# Fitting a minibinder to a DUF2019 domain-containing protein

A surface that mixes aromatic rings with charged and polar groups poses a chemical problem: a binder must cover the rings without leaving their polar neighbors stripped of water and unpaired. The target here, a DUF2019 domain-containing protein from an unclassified Bosea, presents such a site on its helices and a loop. All structures and binding effects below are computed, not measured.

Target sequence: MKSADLREMSLEQLVLRFVEFAKLREQAELGFQIGKQNRAIGEIWRINAELKSRPGDQRIALTSLFNHPNRQVRCQAALATAYVAPTASRQVLETIIKLGWEPQSSQARERLMDLDSGFFVPS

Starting binder, 66 residues: MIKAEPYYDGVVVIILLKETGEVVAFAADYDTMEMKILIDNGPTAEEMAEVKKTILEEKEKWLAKQ

Here is the predicted structure of the unmutated complex.
């Protein structure tokens, strides 16, 4: 079995797993390991969907990651929380861009462009 | 030529056949609209615009079924 059953995980476990895969995404991207990068991104998407499906939309818990020491964790959390924390998540992305962190700045710029163009409408 | 296939609930795969005969492919998540590249044969800006348009069309179809 390639993936854990996220429905059985606690909120804390899901947040820790989100952090784990955000770090793996960064490591794989820096190492040009596109298969591992895509696996990590896919796991992050599954965690997002599980948190969204839980009563009260538990994606709000990811806002605790906005000051995480890892750059990709901060960026990934901001990408995931546009609906539940639109102002705060946008500020995180804008800060990443101002600080010039790559590849996170490129990810953040693309997200802001997609928000402003209407390609991405948070829900 | 562009084709969209559901991957799992809330995620679509887009496959684009370039005029060169090469394939580019992406997966997109409807909740985050984040994309990941599956096959990278250098998509042009025009091809990327077509891919994003297709993702929006498929998302609208998916939302209508929810």
């Amino acid at each position: 079995m390639k993936s854990a059953d996220l429905r059985e995980m606690s909120l804390e476990q899901l947040v820790l797993r989100f952090v784990e895969f955000a770090k793996l995404r960064e490591q794989a991207e820096l190492g040009f390991q596109i298969g591992k990068q895509n696996r990590a991104i896919g796991e992050i998407w599954r965690i997002n969907a599980e948190l969204k499906s839980r009563p009260g939309d538990q994606r709000i818990a990811l806002t605790s990651l906005f000051n995480h020491p890892n750059r990709q964790v901060r960026c990934q959390a901001a990408l995931a929380t546009a609906y539940v924390a639109p102002t705060a998540s946008r500020q995180v992305l804008e800060t990443i861009i101002k600080l010039g962190w790559e590849p996170q700045s490129s990810q953040a710029r693309e997200r802001l462009m997609d928000l402003d163009s209407g390609f991405f409408v948070p829900s | 030529m562009i084709k969209a296939e559901p991957y799992y609930d809330g995620v679509v795969v887009i496959i684009l056949l370039k005029e060169t005969g090469e394939v580019v492919a992406f997966a997109a998540d409807y909740d985050t609209m984040e994309m990941k590249i599956l096959i990278d044969n250098g998509p042009t800006a025009e091809e990327m615009a077509e891919v994003k348009k297709t993702i929006l069309e498929e998302k609208e179809k998916w939302l209508a079924k929810q």

Each step alters the working design, the best binder so far, and its changes carry forward only where stated.

## Step 1: p.Glu34Tyr, p.Lys52Arg and p.Lys59His

Binder Glu34 forms a salt bridge with target Arg25 and hydrogen bonds with Trp45 and Gln76. On the binder's helix, Lys52 pairs with target Glu110 and Asp114 and meets Phe119, while Lys59 grazes target Val121.

The predicted verdict on this variant is strongly detrimental. No reliable pose emerges. Losing the Glu34 carboxylate is a plausible cause, though the changes are not separated.

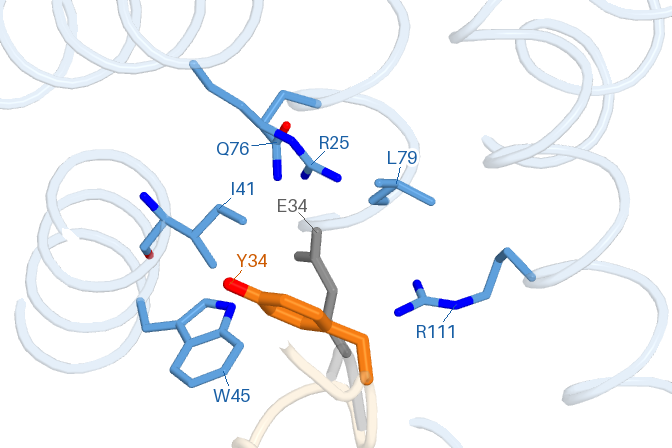
Change p.Glu34Tyr overlaid on the earlier pose, with the old side chain gray, the new one orange and target residues, including Arg25, Trp45 and Gln76, blue. The close-ups each come from a single predicted structure, whose polar contacts are dashed; the discussion ignores those that don't recur across predictions.

## Step 2: p.Asp29Gly and p.Lys59Asn

Binder Asp29, in strand 3, rests against target Trp45, and binder Lys59 skims target Val121.

The pair leaves the binder's predicted hold far looser, and its placement is uncertain. Glycine may both uncover the indole ring and destabilize the strand.

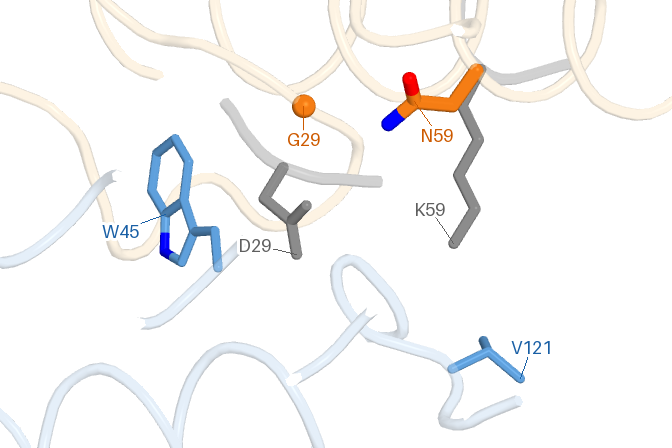
Changes p.Asp29Gly and p.Lys59Asn overlaid on the earlier pose, with target Trp45 and Val121.

## Step 3: p.Ala27Ile and p.Leu56Arg

Binder Ala27, in strand 3, touches target Trp45, while Leu56 on the binder's helix meets target Phe119.

Introduced into the working design, these changes produce a loss in predicted binding. Without a dependable pose, contacts cannot explain the result.

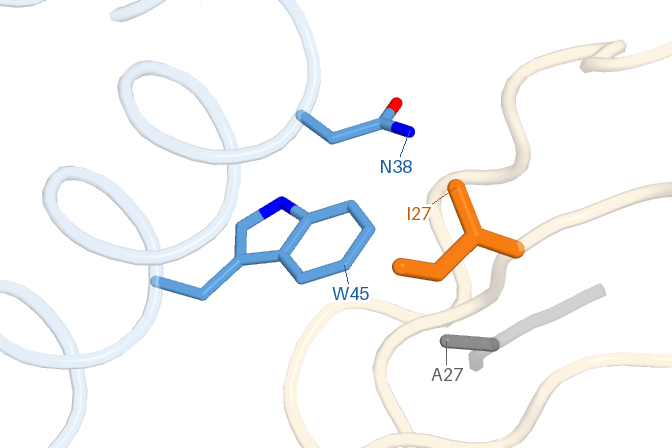
Change p.Ala27Ile, with target Asn38 and Trp45.

## Step 4: p.Ala28Ile and p.Met33Ser

Binder Ala28 only brushes target Trp45. Binder Met33, in strand 4, lies against target Phe119 and Phe120.

In this variant, the computed interaction is greatly weakened, and no clear binding mode remains. Serine is probably too small and polar to cover those rings, although the isoleucine may contribute.

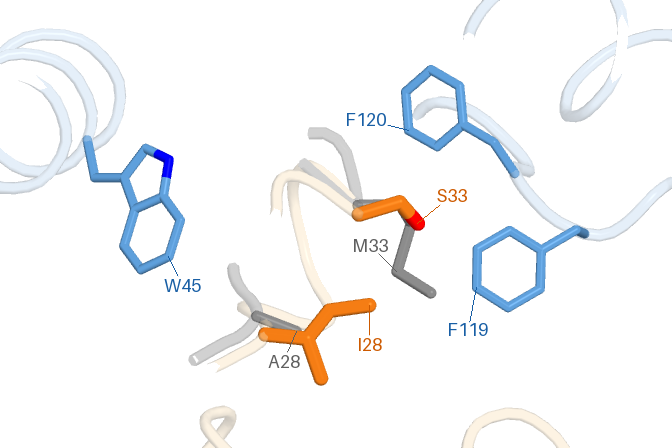
Changes p.Met33Ser and p.Ala28Ile, with target Trp45, Phe119 and Phe120.

## Step 5: p.Glu34Ser and p.Lys52Ala

Binder Glu34 pairs with target Arg25, and binder Lys52 with target Glu110 and Asp114.

Swapped into the working design, the changes severely impair predicted binding. The new contacts are unresolved, but removing salt bridges at both positions is the likely cost.

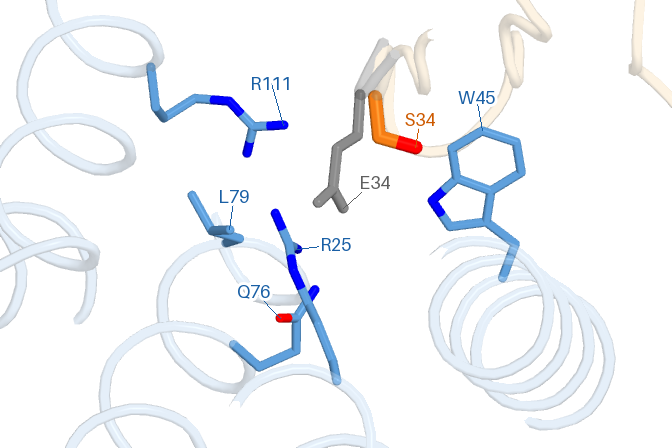
Change p.Glu34Ser overlaid on the earlier pose, with target Arg25, Trp45 and Gln76.

## Step 6: p.Ala28Ser and p.Met33Ile

Binder Ala28 sits at the fringe of target Trp45, and binder Met33 spans target Phe119 and Phe120.

The computed verdict is heavily detrimental, with no trustworthy pose. Since isoleucine is also hydrophobic, methionine's reach and flexibility may matter, but neither replacement of Met33 is tested alone.

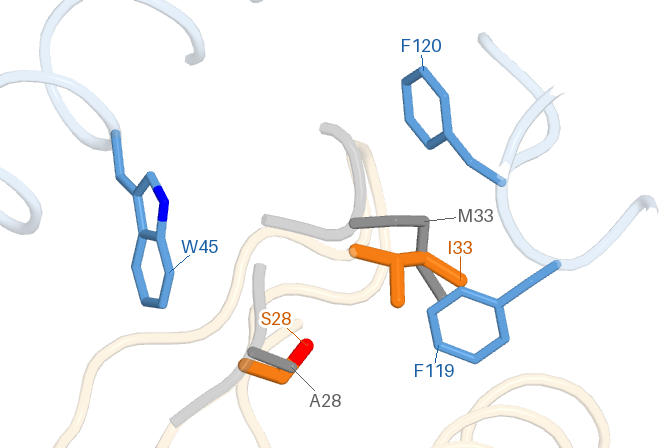
Changes p.Met33Ile and p.Ala28Ser, with target Trp45, Phe119 and Phe120.

## Step 7: p.Lys36Phe and p.Glu60Lys

Binder Lys36, in strand 4, hydrogen-bonds to the backbone of target Asn38 and runs along Ile41 and Trp45. Binder Glu60 has no lasting target contact.

The pair leaves the predicted hold tighter, and both changes are kept. Phe36 nestles among target Ile34, Gln37, Asn38 and Ile41. Binder Met35 now reaches target Phe119 and binder Leu38 meets target Asn38, though binder Ile37 loses its backbone hydrogen bond to that asparagine. A ring is probably cheaper to bury here than a charge, but an indirect effect of Lys60 cannot be excluded.

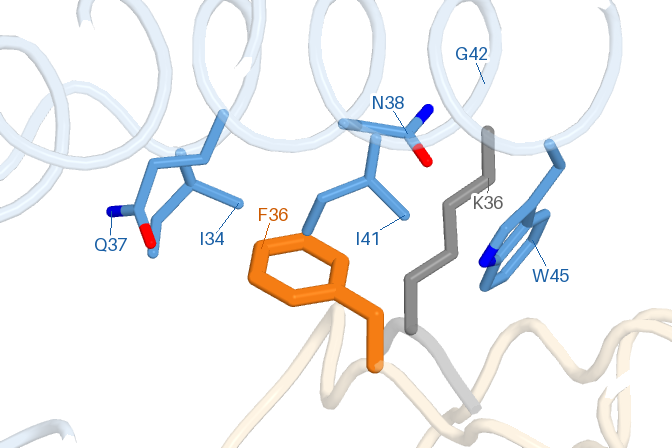
Change p.Lys36Phe, with target Ile34, Gln37, Asn38 and Ile41.

## Step 8: p.Ala27Ile and p.Asp29Asn

Binder Ala27 and Asp29 both lean on target Trp45 from strand 3.

Introduced together, the changes produce a gain in predicted binding and carry forward. Ile27 contacts target Asn38, Ile41 and Trp45, while Asn29 stays on Trp45. The pose shifts: binder Tyr7 meets target Asn38, and binder Glu34 reaches target Phe120 and forms a salt bridge with Arg111. Binder Asp31, Thr32 and Met33 lose their links to target Lys52, Arg111 and Phe120, respectively.

Fuller packing and a neutral neighbor may suit the indole. Because p.Ala27Ile also appears in the loss at step 3, its value seems to depend on the accompanying residues.

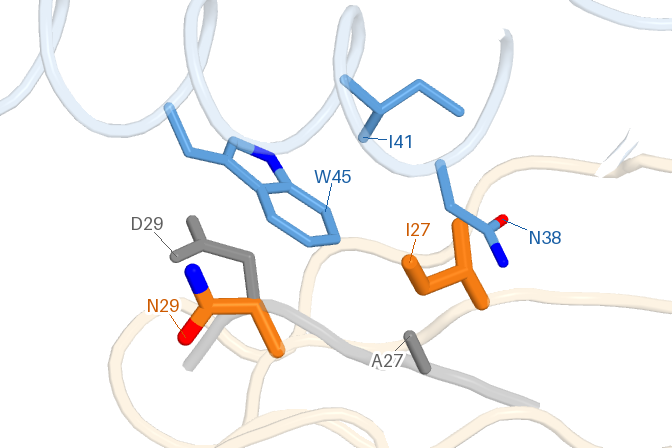
Changes p.Ala27Ile and p.Asp29Asn, with target Asn38, Ile41 and Trp45.

## Step 9: p.Ile27Leu and p.Phe36Ile

Binder Ile27 covers target Asn38, Ile41 and Trp45. In the shifted pose, binder Phe36 sits among target Arg25, Ile41, Trp45 and Leu79.

The modelled interaction is much weakened in this variant. Leu27 retains only target Trp45, and Ile36 touches target Asn38, Ile41 and Trp45. The binder moves, reversing the surrounding contact gains and losses of step 8. Shape, beyond hydrophobicity, apparently sets the pose.

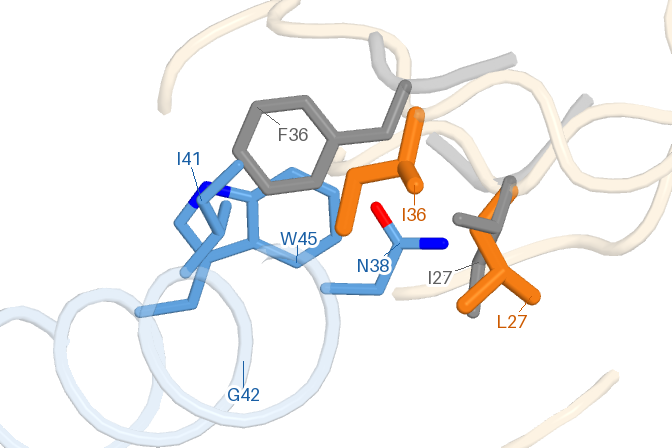
Changes p.Phe36Ile and p.Ile27Leu, with the old binder overlaid on the new pose beside target Asn38, Ile41 and Trp45.

## Step 10: p.Thr32Ser and p.Glu34Met

Binder Thr32, in a loop, grazes target Phe120. Binder Glu34 hydrogen-bonds to target Trp45 and pairs with Arg111.

Swapped in, these changes sharply impair computed binding and leave the pose undetermined. Methionine has similar length but no charge, again suggesting that the carboxylate matters.

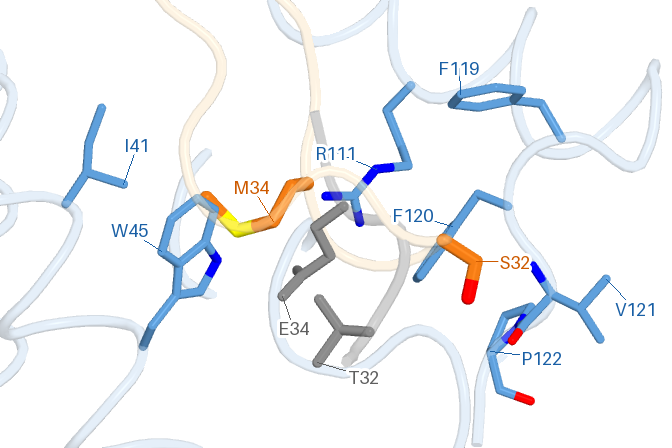
Changes p.Glu34Met and p.Thr32Ser overlaid on the earlier pose, with target Trp45, Arg111 and Phe120.

## Step 11: p.Val13Gln, p.Asn29Pro and p.Leu38Ile

Binder Val13 brushes target Asn38, and binder Asn29 touches target Trp45. Binder Leu38 lies against target Gln37 and makes a backbone hydrogen bond with it.

The variant is predicted to be highly detrimental, and it cannot be placed reliably. Proline, lacking an amide hydrogen, may disrupt strand 3, though the other changes could share the blame.

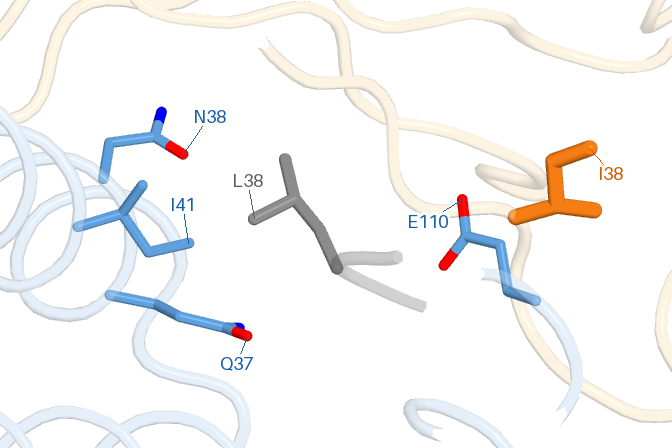
Change p.Leu38Ile overlaid on the earlier pose, with target Gln37, Asn38 and Ile41.

## Step 12: p.Leu16Lys, p.Ala28Ile and p.Leu56Arg

In the binder, Leu16 has no consistent target partner, Ala28 skims target Trp45, and Leu56 rests on target Phe119.

The changes leave the modelled hold tighter, and all three are retained. Ile28 and Arg56 both contact target Phe119, while Lys16 remains unengaged. Added cover for that ring may explain the gain. Ile28 and Arg56 each occur in an earlier loss, so those losses probably reflect companion changes or the earlier background.

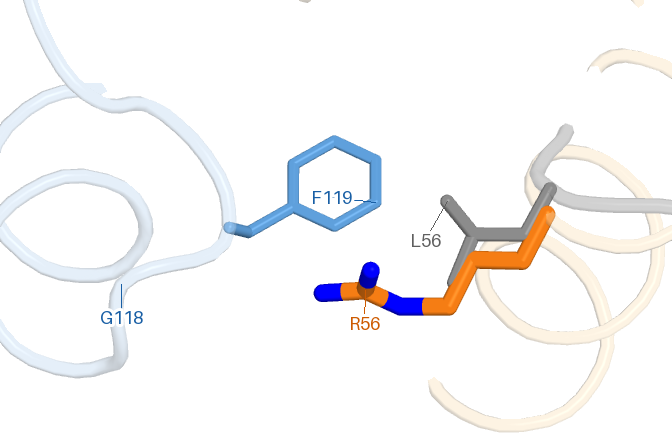
Change p.Leu56Arg, with target Gly118 and Phe119.

## Step 13: p.Tyr7Leu and p.Asp31Glu

Binder Tyr7, in strand 1, touches target Asn38. Asp31, in a binder loop, no longer has a stable target contact.

Introduced into the working design, the pair produces a predicted gain in binding and is kept. Leu7 still meets target Asn38 and Glu31 finds no regular partner, so the contacts do not explain the improvement.

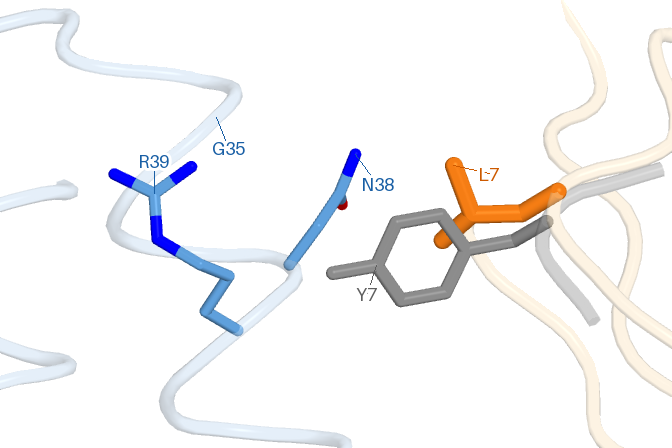
Change p.Tyr7Leu, with target Gly35, Asn38 and Arg39.

## Step 14: p.Tyr8Phe and p.Ile27Trp

Binder Tyr8 lightly contacts target Gly42 and Trp45, and binder Ile27 fits against target Asn38, Ile41 and Trp45.

In this variant, the predicted interaction is greatly weakened, with no settled pose. Tryptophan is probably too bulky for the space, although losing the tyrosine hydroxyl may also count.

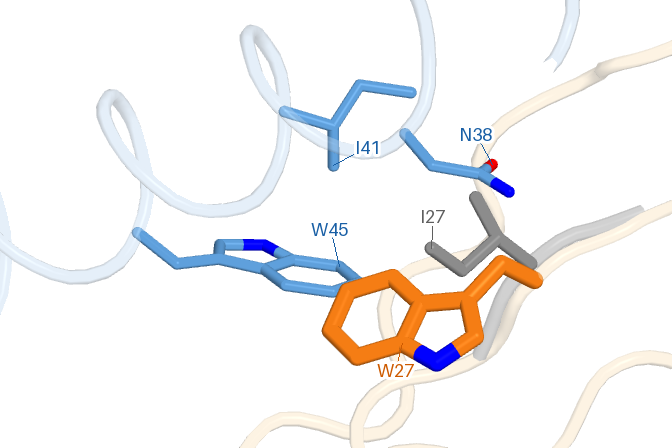
Change p.Ile27Trp overlaid on the earlier pose, with target Asn38, Ile41 and Trp45.

## Step 15: p.Asn29Trp, p.Met35His and p.Lys52Met

Binder Asn29 adjoins target Trp45, and binder Met35 makes a backbone hydrogen bond with target Gln107. Binder Lys52 pairs with target Asp114 and touches Phe119.

Swapped in, the changes are expected to impair binding severely. The geometry is uncertain, but crowding at the indole and the lost salt bridge are both plausible causes.

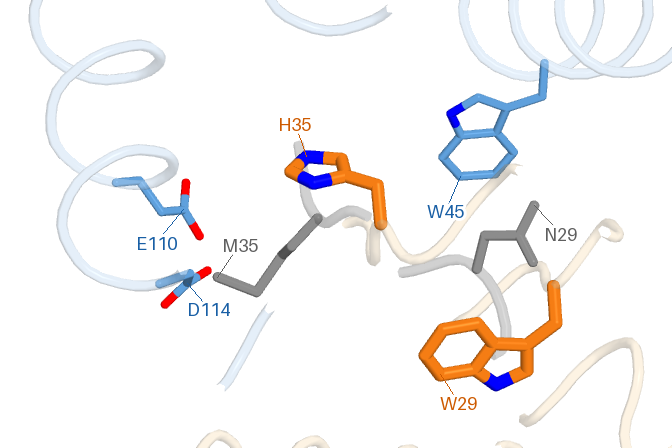
Changes p.Met35His and p.Asn29Trp, with target Trp45, Glu110 and Asp114.

## Step 16: p.Ile28Thr, p.Met33Leu and p.Glu34Pro

Binder Ile28 and Met33 lie against target Phe119, while binder Glu34 engages target Trp45, Arg111 and Phe120.

The computed verdict is strongly detrimental, and no convincing complex results. Proline removes the carboxylate and may distort strand 4, while the other changes may loosen the fit around target Phe119.

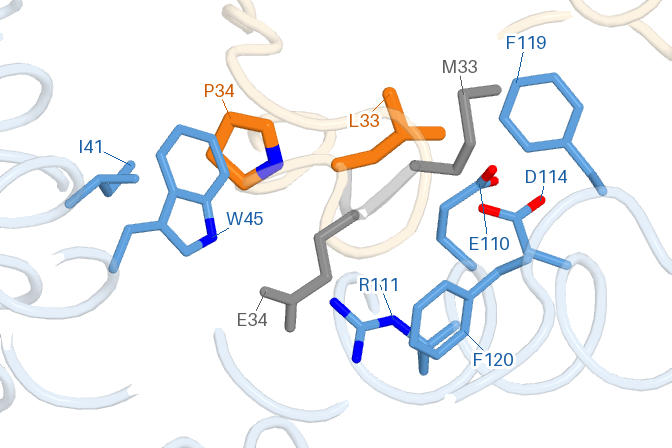
Changes p.Glu34Pro and p.Met33Leu overlaid on the earlier pose, with target Trp45, Arg111, Phe119 and Phe120.

## Step 17: p.Leu7Arg and p.Phe36Leu

Binder Leu7 touches target Asn38, and binder Phe36 is surrounded by target Arg25, Ile41, Trp45, Leu79 and Gln107.

The pair leaves the predicted hold far looser and the pose unresolved. Leucine, like isoleucine in step 9, may underfill the ring's space, though the new charge at position 7 could also hurt.

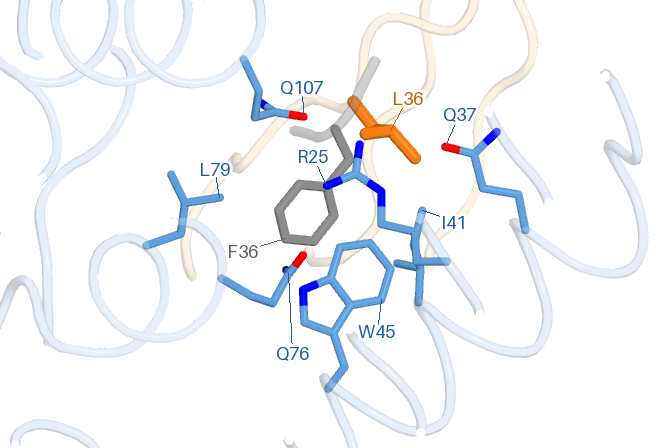
Change p.Phe36Leu overlaid on the earlier pose, with target Arg25, Ile41, Trp45, Leu79 and Gln107.

## What this target wants from a binder

The best design is that of step 13, predicted to bind far better than the start. It carries p.Tyr7Leu, p.Leu16Lys, p.Ala27Ile, p.Ala28Ile, p.Asp29Asn, p.Asp31Glu, p.Lys36Phe, p.Leu56Arg and p.Glu60Lys.

Final binder: MIKAEPLYDGVVVIIKLKETGEVVAFIINYETMEMFILIDNGPTAEEMAEVKKTIREEKKKWLAKQ

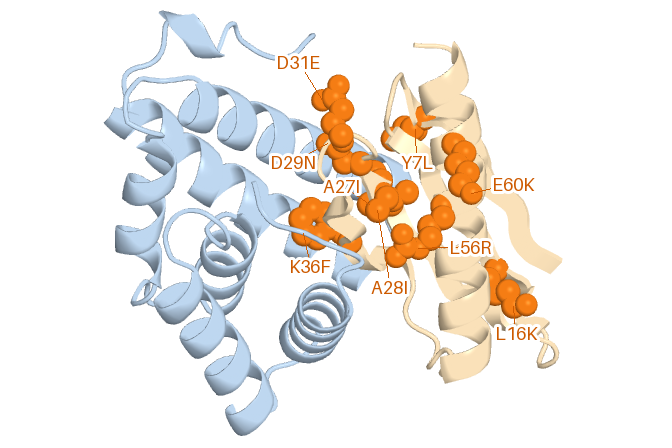
The final complex, with the target pale blue, the binder pale orange and side chains that differ from the start as orange spheres.

In the confidently modelled interface, binder strand 4 carries much of the contact, with Met35, Ile37 and Leu38 together making backbone hydrogen bonds to target Gln107, Arg25 and Gln37. On that strand, the predictions favor glutamate at 34, facing target Trp45 and Arg111, and phenylalanine at 36, against target Ile41, Trp45 and Leu79. Nearby, they favor a medium, branched isoleucine at 27 and a compact, neutral asparagine at 29. Around target Phe119, they favor hydrophobic cover from binder Ile28, Met33 and Ile55, with binder Lys52 paired to target Asp114.

The predictions disfavor variants that remove the charge at 34 or 52, replace Met33, shrink Phe36, put tryptophan at 27 or 29, or bring glycine or proline into the contacting strands. Because every step combines changes, each single-position preference remains an inference.